Nanobody variants against an NlpC/P60 domain-containing protein

The target is an NlpC/P60 domain-containing protein, possibly a single domain of it. The site combines a helix bearing acidic side chains, strands rich in leucine and isoleucine, and the neighbouring loops.

Target sequence: MKLTIGERIANAACEWLGTPYQNNAMVKGKGVDCSYLLVAAVVDSGLMNIADFNIENYSNEWHLHRSEEKYLKYVKQVADEVPFDDLRIGDFLLYQYGRCISHGAIYIGNNLVIHAFVDLGVILSSIDDVLFYDAKGKSRLRAVYRFRKGGK

Starting nanobody: QVQLQESGGGLVQPGGSLRLSCAASGFTNVVLSMSWVRQAPGEGREWVSDIKMIGSTTFYADSVKGRFTIARDNVKNTLYLLMDSLKSDDTAVYYCAREEVPLRGRSERIKHWGQGTQVTVSS

The two are predicted to dock like this:
Amino acid sequence: MKLTIGERIANAACEWLGTPYQNNAMVKGKGVDCSYLLVAAVVDSGLMNIADFNIENYSNEWHLHRSEEKYLKYVKQVADEVPFDDLRIGDFLLYQYGRCISHGAIYIGNNLVIHAFVDLGVILSSIDDVLFYDAKGKSRLRAVYRFRKGGK
Amino acid sequence: QVQLQESGGGLVQPGGSLRLSCAASGFTNVVLSMSWVRQAPGEGREWVSDIKMIGSTTFYADSVKGRFTIARDNVKNTLYLLMDSLKSDDTAVYYCAREEVPLRGRSERIKHWGQGTQVTVSS
Repeated sequence: MKLTIGERIANAACEWLGTPYQNNAMVKGKGVDCSYLLVAAVVDSGLMNIADFNIENYSNEWHLHRSEEKYLKYVKQVADEVPFDDLRIGDFLLYQYGRCISHGAIYIGNNLVIHAFVDLGVILSSIDDVLFYDAKGKSRLRAVYRFRKGGK
Repeated sequence: QVQLQESGGGLVQPGGSLRLSCAASGFTNVVLSMSWVRQAPGEGREWVSDIKMIGSTTFYADSVKGRFTIARDNVKNTLYLLMDSLKSDDTAVYYCAREEVPLRGRSERIKHWGQGTQVTVSS
């Protein structure tokens, strides 16, 4: 039986479970942030090389201000936007915390996502977890993207 | 109380077949993979086969490819190892292993092992 591209991404991401959160890091077992987890999953699955990503360094302060532009820029290089109601394993879910999109997760099926979350590291969460909703009960989800090999 | 219980081992002649089972009970965490690992007398543990839950993909050690088949039954929560064309080198205690992660809070990978079932291939 042959894995889909999304299943390869999800499986690769799951090898990072338990890695602590660390801004601007991508070292399995030692540190990763939410954007680098997405990059690591694509690279570790054999779908792209790290050199194919045009990734700029950023700090924790920037995720609340300008990180949306950089995060979305990198996701758009490798993925196409898809409807919220057509989730498939391997899809990238992008969330807004504060002024802009500043968090991402990978759908692994069964209403579960994997993501690197500040103070918790790489964890599994239900897509219905309170983490993904604001104080008024509105969803923080803003976009869903699906990996598309080779730019086109 | 979580438990993995292997069964189906026994004495068989070379060229014979066995089916091992591993029943899982009491688990509430998210399963990532299940595996068969064997240990021959006086040897270290040798990985035999994995099945990953995402996509149900199967993997085999070179020493067993084409002879062994790993499968799972989601309804019975049971892992199987179908062993054909058995050889004396396959004599070992066979262990079922399950790797899982909890939801909410820190996610640590947790590996559970069964107590093993003896397979003896004797001419």

None of these binders was made or assayed, so all structures and outcomes are computed. Numbering runs sequentially along each chain and follows no antibody scheme. Each design is built on and compared with the incumbent, the best design so far.

1. In the binder's CDR2, Thr57 rests against target Leu3. What does T57A do? Prediction: The design scores above the start and becomes the incumbent. Ala57 still meets Leu3, suggesting that a methyl group suffices here and the hydroxyl is unnecessary.

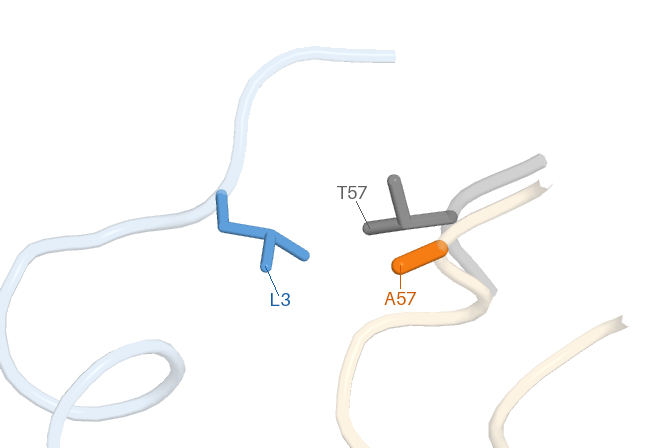
T57A beside target Leu3, with the old side chain gray, the new one orange and target residues blue. The close-ups each come from a single predicted structure, whose polar contacts are dashed; the text goes by what most predictions agree on, which may be fewer bonds.

2. Gly55 in CDR2 grazes target Met1, Leu3 and Glu7, while Val101 in CDR3 contacts target Leu124. How does G55V+V101M fare? Prediction: It scores far below the incumbent, with no reliable bound arrangement. Either larger side chain might crowd the interface, but their effects cannot be separated.

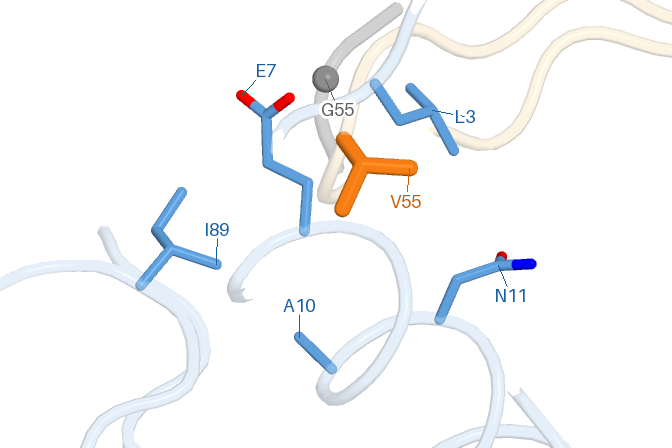
G55V with target Leu3, Glu7 and Asn11.

3. In CDR3, Arg104 forms a salt bridge with target Asp129 and a backbone hydrogen bond with target Leu124. Binder Arg109 pairs with target Glu15 and hydrogen-bonds to the backbone of Cys14 and Glu15. What follows from R104V+R109N? Prediction: This pair scores far below the incumbent and cannot be placed with confidence. Removing two positive charges that face acidic residues is a plausible cause.

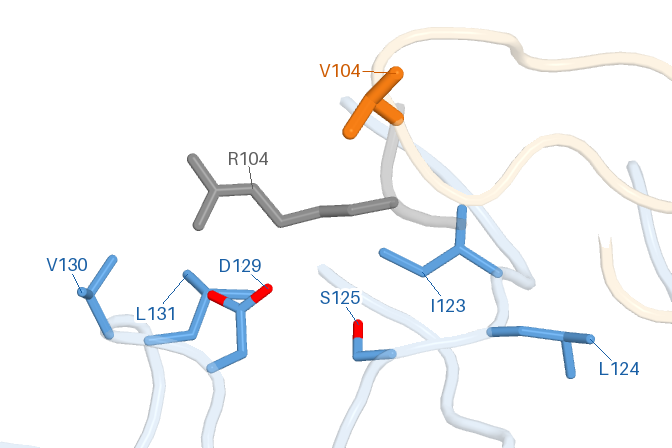
R104V overlaid on the earlier pose, with target Leu124 and Asp129.

4. Val30 in CDR1 touches target Leu112 and Leu124. Ile54 in CDR2 nestles among target Glu7, Ala10, Asn11 and Ile108, its backbone hydrogen-bonded to Asn11. Where does V30W+I54Q land? Prediction: Far below the incumbent, without a dependable pose. Tryptophan may be too bulky, glutamine too polar, or both.

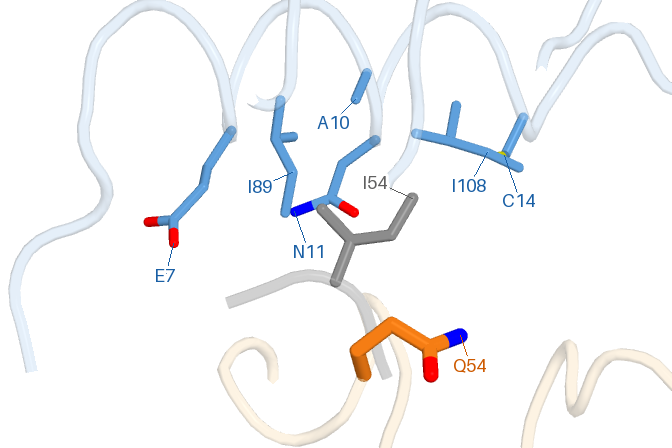
I54Q among target Glu7, Ala10, Asn11 and Ile108.

5. Leu103 in CDR3 lies against target Leu112, Leu124 and Ser125, and binder Arg104 engages target Asp129 and Leu124. What comes of L103V+R104G? Prediction: Scoring above the incumbent, this design replaces it. Val103 keeps the same partners, while Gly104 loses the salt bridge but retains the backbone bond. Glycine may let the loop settle more easily, though neither swap is tested alone.

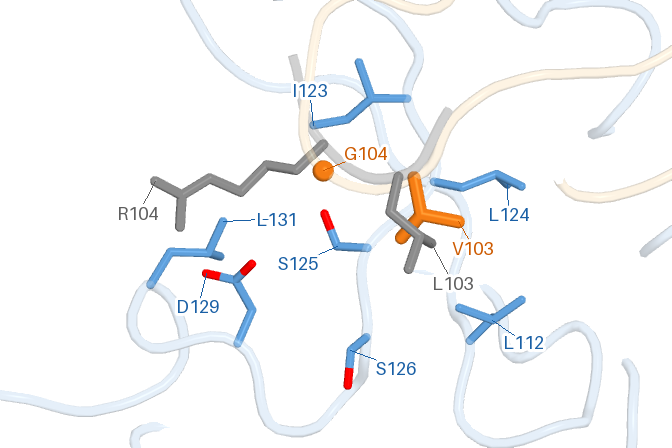
L103V+R104G with target Leu112, Leu124, Ser125 and Asp129.

6. Ser107 in CDR3 touches target Leu17 and hydrogen-bonds to the backbone of target Val122. What is the effect of S107G? Prediction: It scores about level with the incumbent, which stays. Gly107 makes a backbone-to-backbone hydrogen bond with target Gly18, perhaps offsetting the contacts given up.

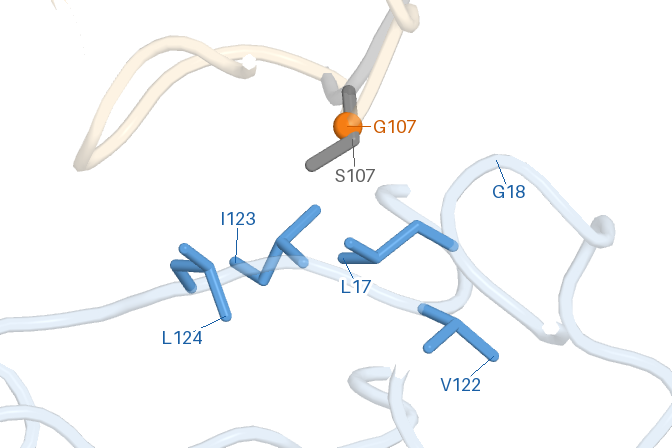
S107G with target Leu17, Gly18 and Val122.

7. Lys52 in CDR2 forms a salt bridge with target Glu15, and binder Ser107 still meets target Leu17 and Val122. How does K52F+S107G compare? Prediction: The design scores below the incumbent. Phe52 only brushes target Asn11 and Glu15, while Gly107 again bonds to target Gly18. Since S107G alone is neutral, the lost charge pair is the likely cost.

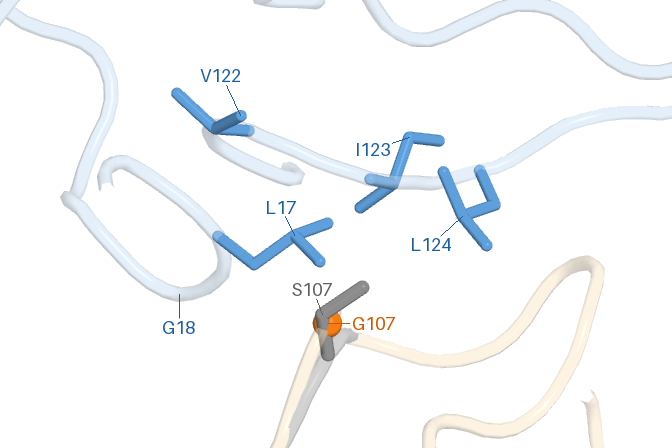
The S107G swap of this pair, near target Leu17, Gly18 and Val122.

8. Binder Val103 contacts target Leu112, Leu124 and Ser125, with binder Ser107 beside target Leu17 and Val122. What does V103L+S107G bring? Prediction: It scores above the incumbent, and both swaps are carried forward. The restored Leu103 has the same partners and Gly107 bonds to target Gly18, although binder Ile54 loses contact with target Ile89 and binder Gly104 its bond to Leu124. Only position 103 differs from design 6, so leucine probably fills this hydrophobic patch better than valine, at least alongside Gly107.

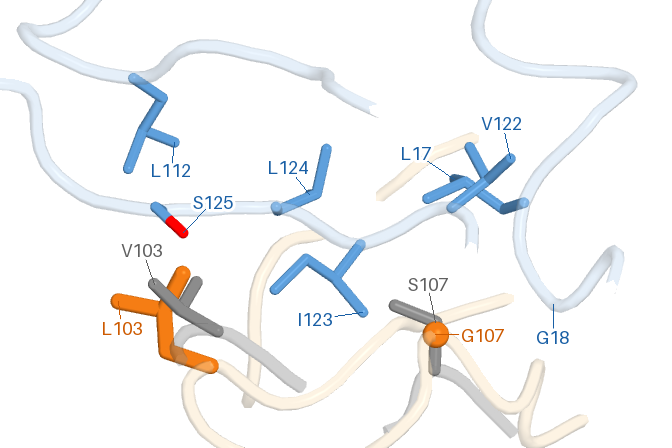
V103L+S107G with target Gly18, Leu112, Leu124 and Ser125.

9. In CDR2, Lys52 pairs with target Glu15 and Gly55 skims target Leu3 and Glu7. What happens with K52T+G55L? Prediction: The result falls far below the incumbent, and no trustworthy pose emerges. Lost charge would fit design 7 and crowding at position 55 would fit design 2, but either could dominate.

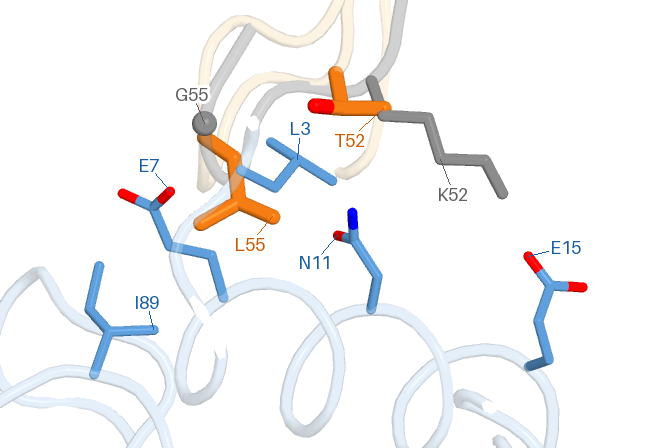
K52T+G55L with target Leu3, Glu7 and Glu15.

10. Binder Ile54 sits among target Glu7, Ala10, Asn11 and Ile108. How does I54L score? Prediction: Far below the incumbent. Leu54 keeps the backbone bond to Asn11 and its other neighbours, but no longer lies against Glu7. That small change hardly explains so large a drop, and isoleucine's branching near the backbone may simply fit better.

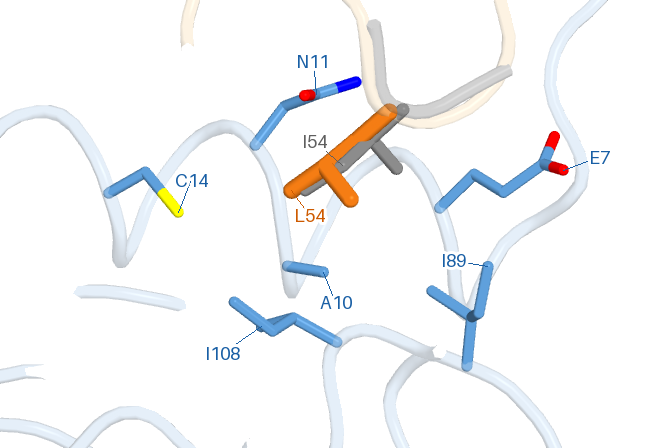
I54L among target Glu7, Ala10, Asn11 and Ile108.

11. In CDR3, Gly105 lightly touches target Ile123 and Gly107 bonds to target Gly18. What does G105K+G107D yield? Prediction: It scores below the incumbent. Lys105 stays marginal, and Asp107 leans on Gly18 without the backbone bond. Binder Gly104 regains its bond to target Leu124, but binder Arg109 loses its salt bridge to target Glu15, suggesting an unfavorable shift of the loop.

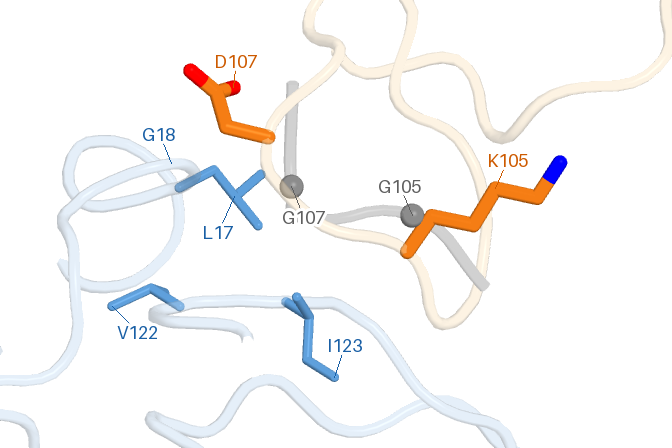
G105K+G107D with target Gly18 and Ile123.

12. Binder Gly107 holds target Gly18 through its backbone. Where does G107K rank? Prediction: This single swap scores far below the incumbent. Lys107 finds no lasting partner on the target, so a long, charged side chain seems poorly accommodated.

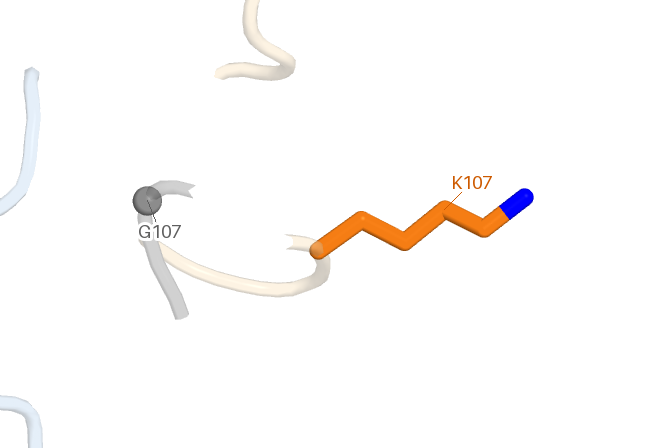
G107K with the old binder overlaid on the new pose and no target residue near enough to draw.

13. Arg106 and Gly107 in CDR3 hydrogen-bond to the target backbone at Asp119 and Gly18, respectively. How does R106L+G107Y do? Prediction: The pair scores far below the incumbent. Leu106 meets target Leu120, Tyr107 lies against target Leu17 and Gly18, and binder Gly104 recovers its backbone bond. Both original bonds disappear, however, and binder Arg109 loses its bond to target Cys14 and its salt bridge. The new nonpolar contacts apparently cannot repay these losses.

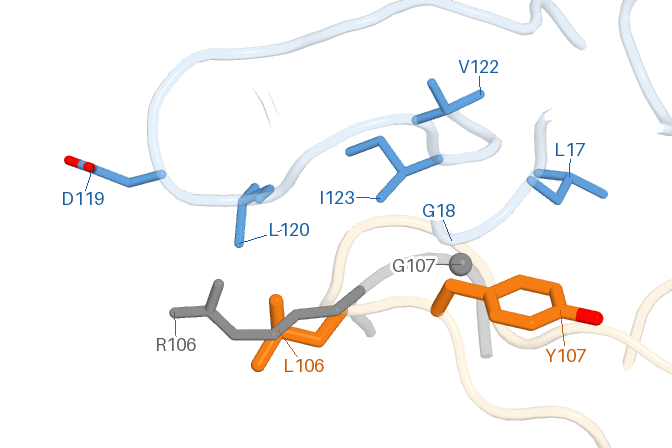
R106L+G107Y with target Leu17, Gly18, Asp119 and Leu120.

14. With binder Gly107 bonded to target Gly18, what does G107I change? Prediction: The design scores far below the incumbent. Ile107 touches target Leu17, Gly18 and Ile123, and binder Gly104 regains its backbone bond, but the bond to Gly18 is gone. A branched residue may resist the backbone shape that glycine adopts.

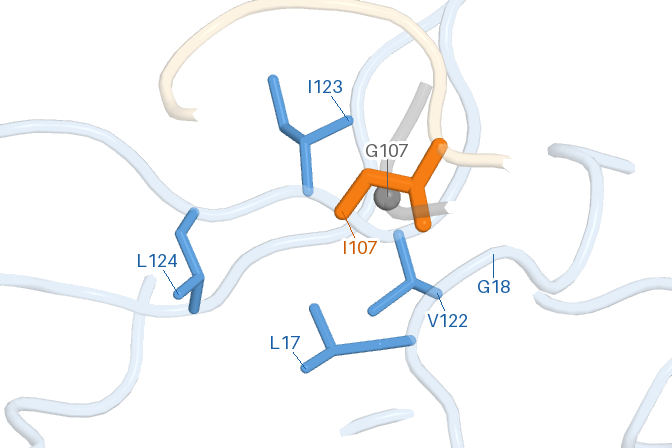
G107I with target Leu17, Gly18 and Ile123.

15. Binder Val30 rests on target Leu112 and Leu124, while binder Gly105 grazes target Ile123. What results from V30M+G105F? Prediction: It scores far below the incumbent. Both new residues keep the old partners, and binder Gly104 regains its backbone bond. Yet binder Leu103 leaves target Ser125, and binder Arg106 loses its bond to target Asp119. Bulk from either swap may displace CDR3.

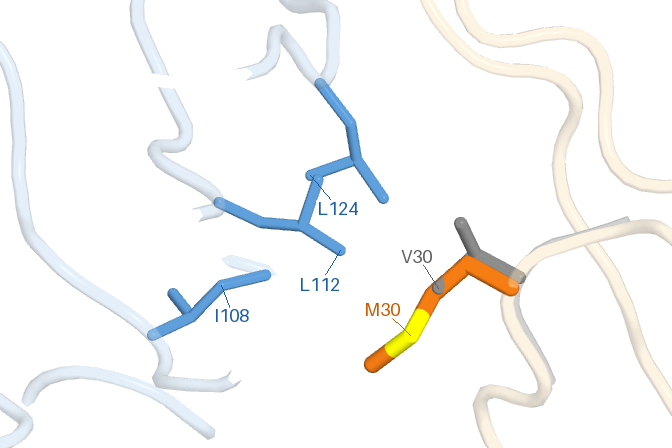
V30M with target Ile108, Leu112 and Leu124.

Design 8 is the best overall, differing from the start by T57A+R104G+S107G. It scores far above the start, and its interface is predicted with moderate confidence.

Final nanobody: QVQLQESGGGLVQPGGSLRLSCAASGFTNVVLSMSWVRQAPGEGREWVSDIKMIGSATFYADSVKGRFTIARDNVKNTLYLLMDSLKSDDTAVYYCAREEVPLGGRGERIKHWGQGTQVTVSS

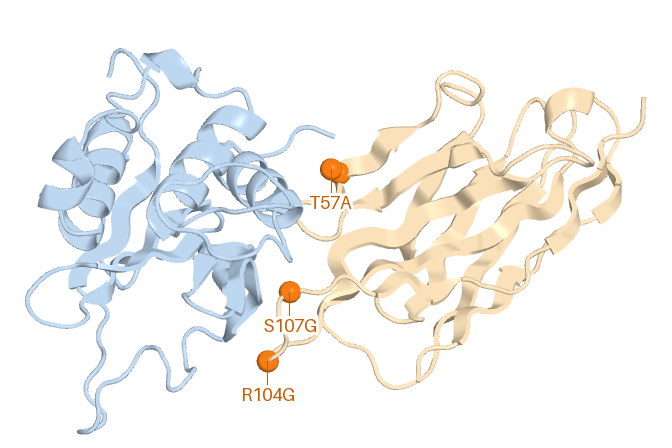
The final complex, with the target pale blue, the binder pale orange and side chains that differ from the start as orange spheres.

Against this target, the predictions favor closely fitted aliphatic side chains. Binder Ile54 suits the spot between the target's helix and Ile108, where even leucine fares poorly. Binder Val30, Val101 and Leu103 cover the patch around target Leu112 and Leu124, binder Leu32 meets target Leu17, and a small Ala57 suffices against target Leu3.

They also favor positive charge facing target Glu15, supplied by binder Lys52 and Arg109, with clearer evidence for Lys52. Binder Arg106 adds a hydrogen bond to the target backbone, while the salt bridge to target Asp129 appears dispensable.

Elsewhere, the preferred binder stays small, with glycine at 104 and 107, although serine scores comparably at 107 alongside Val103. Bulky or charged residues at 107 are best avoided. Enlarging binder positions 30, 55, 101 or 105 also looks unfavorable, though those swaps appear only in pairs.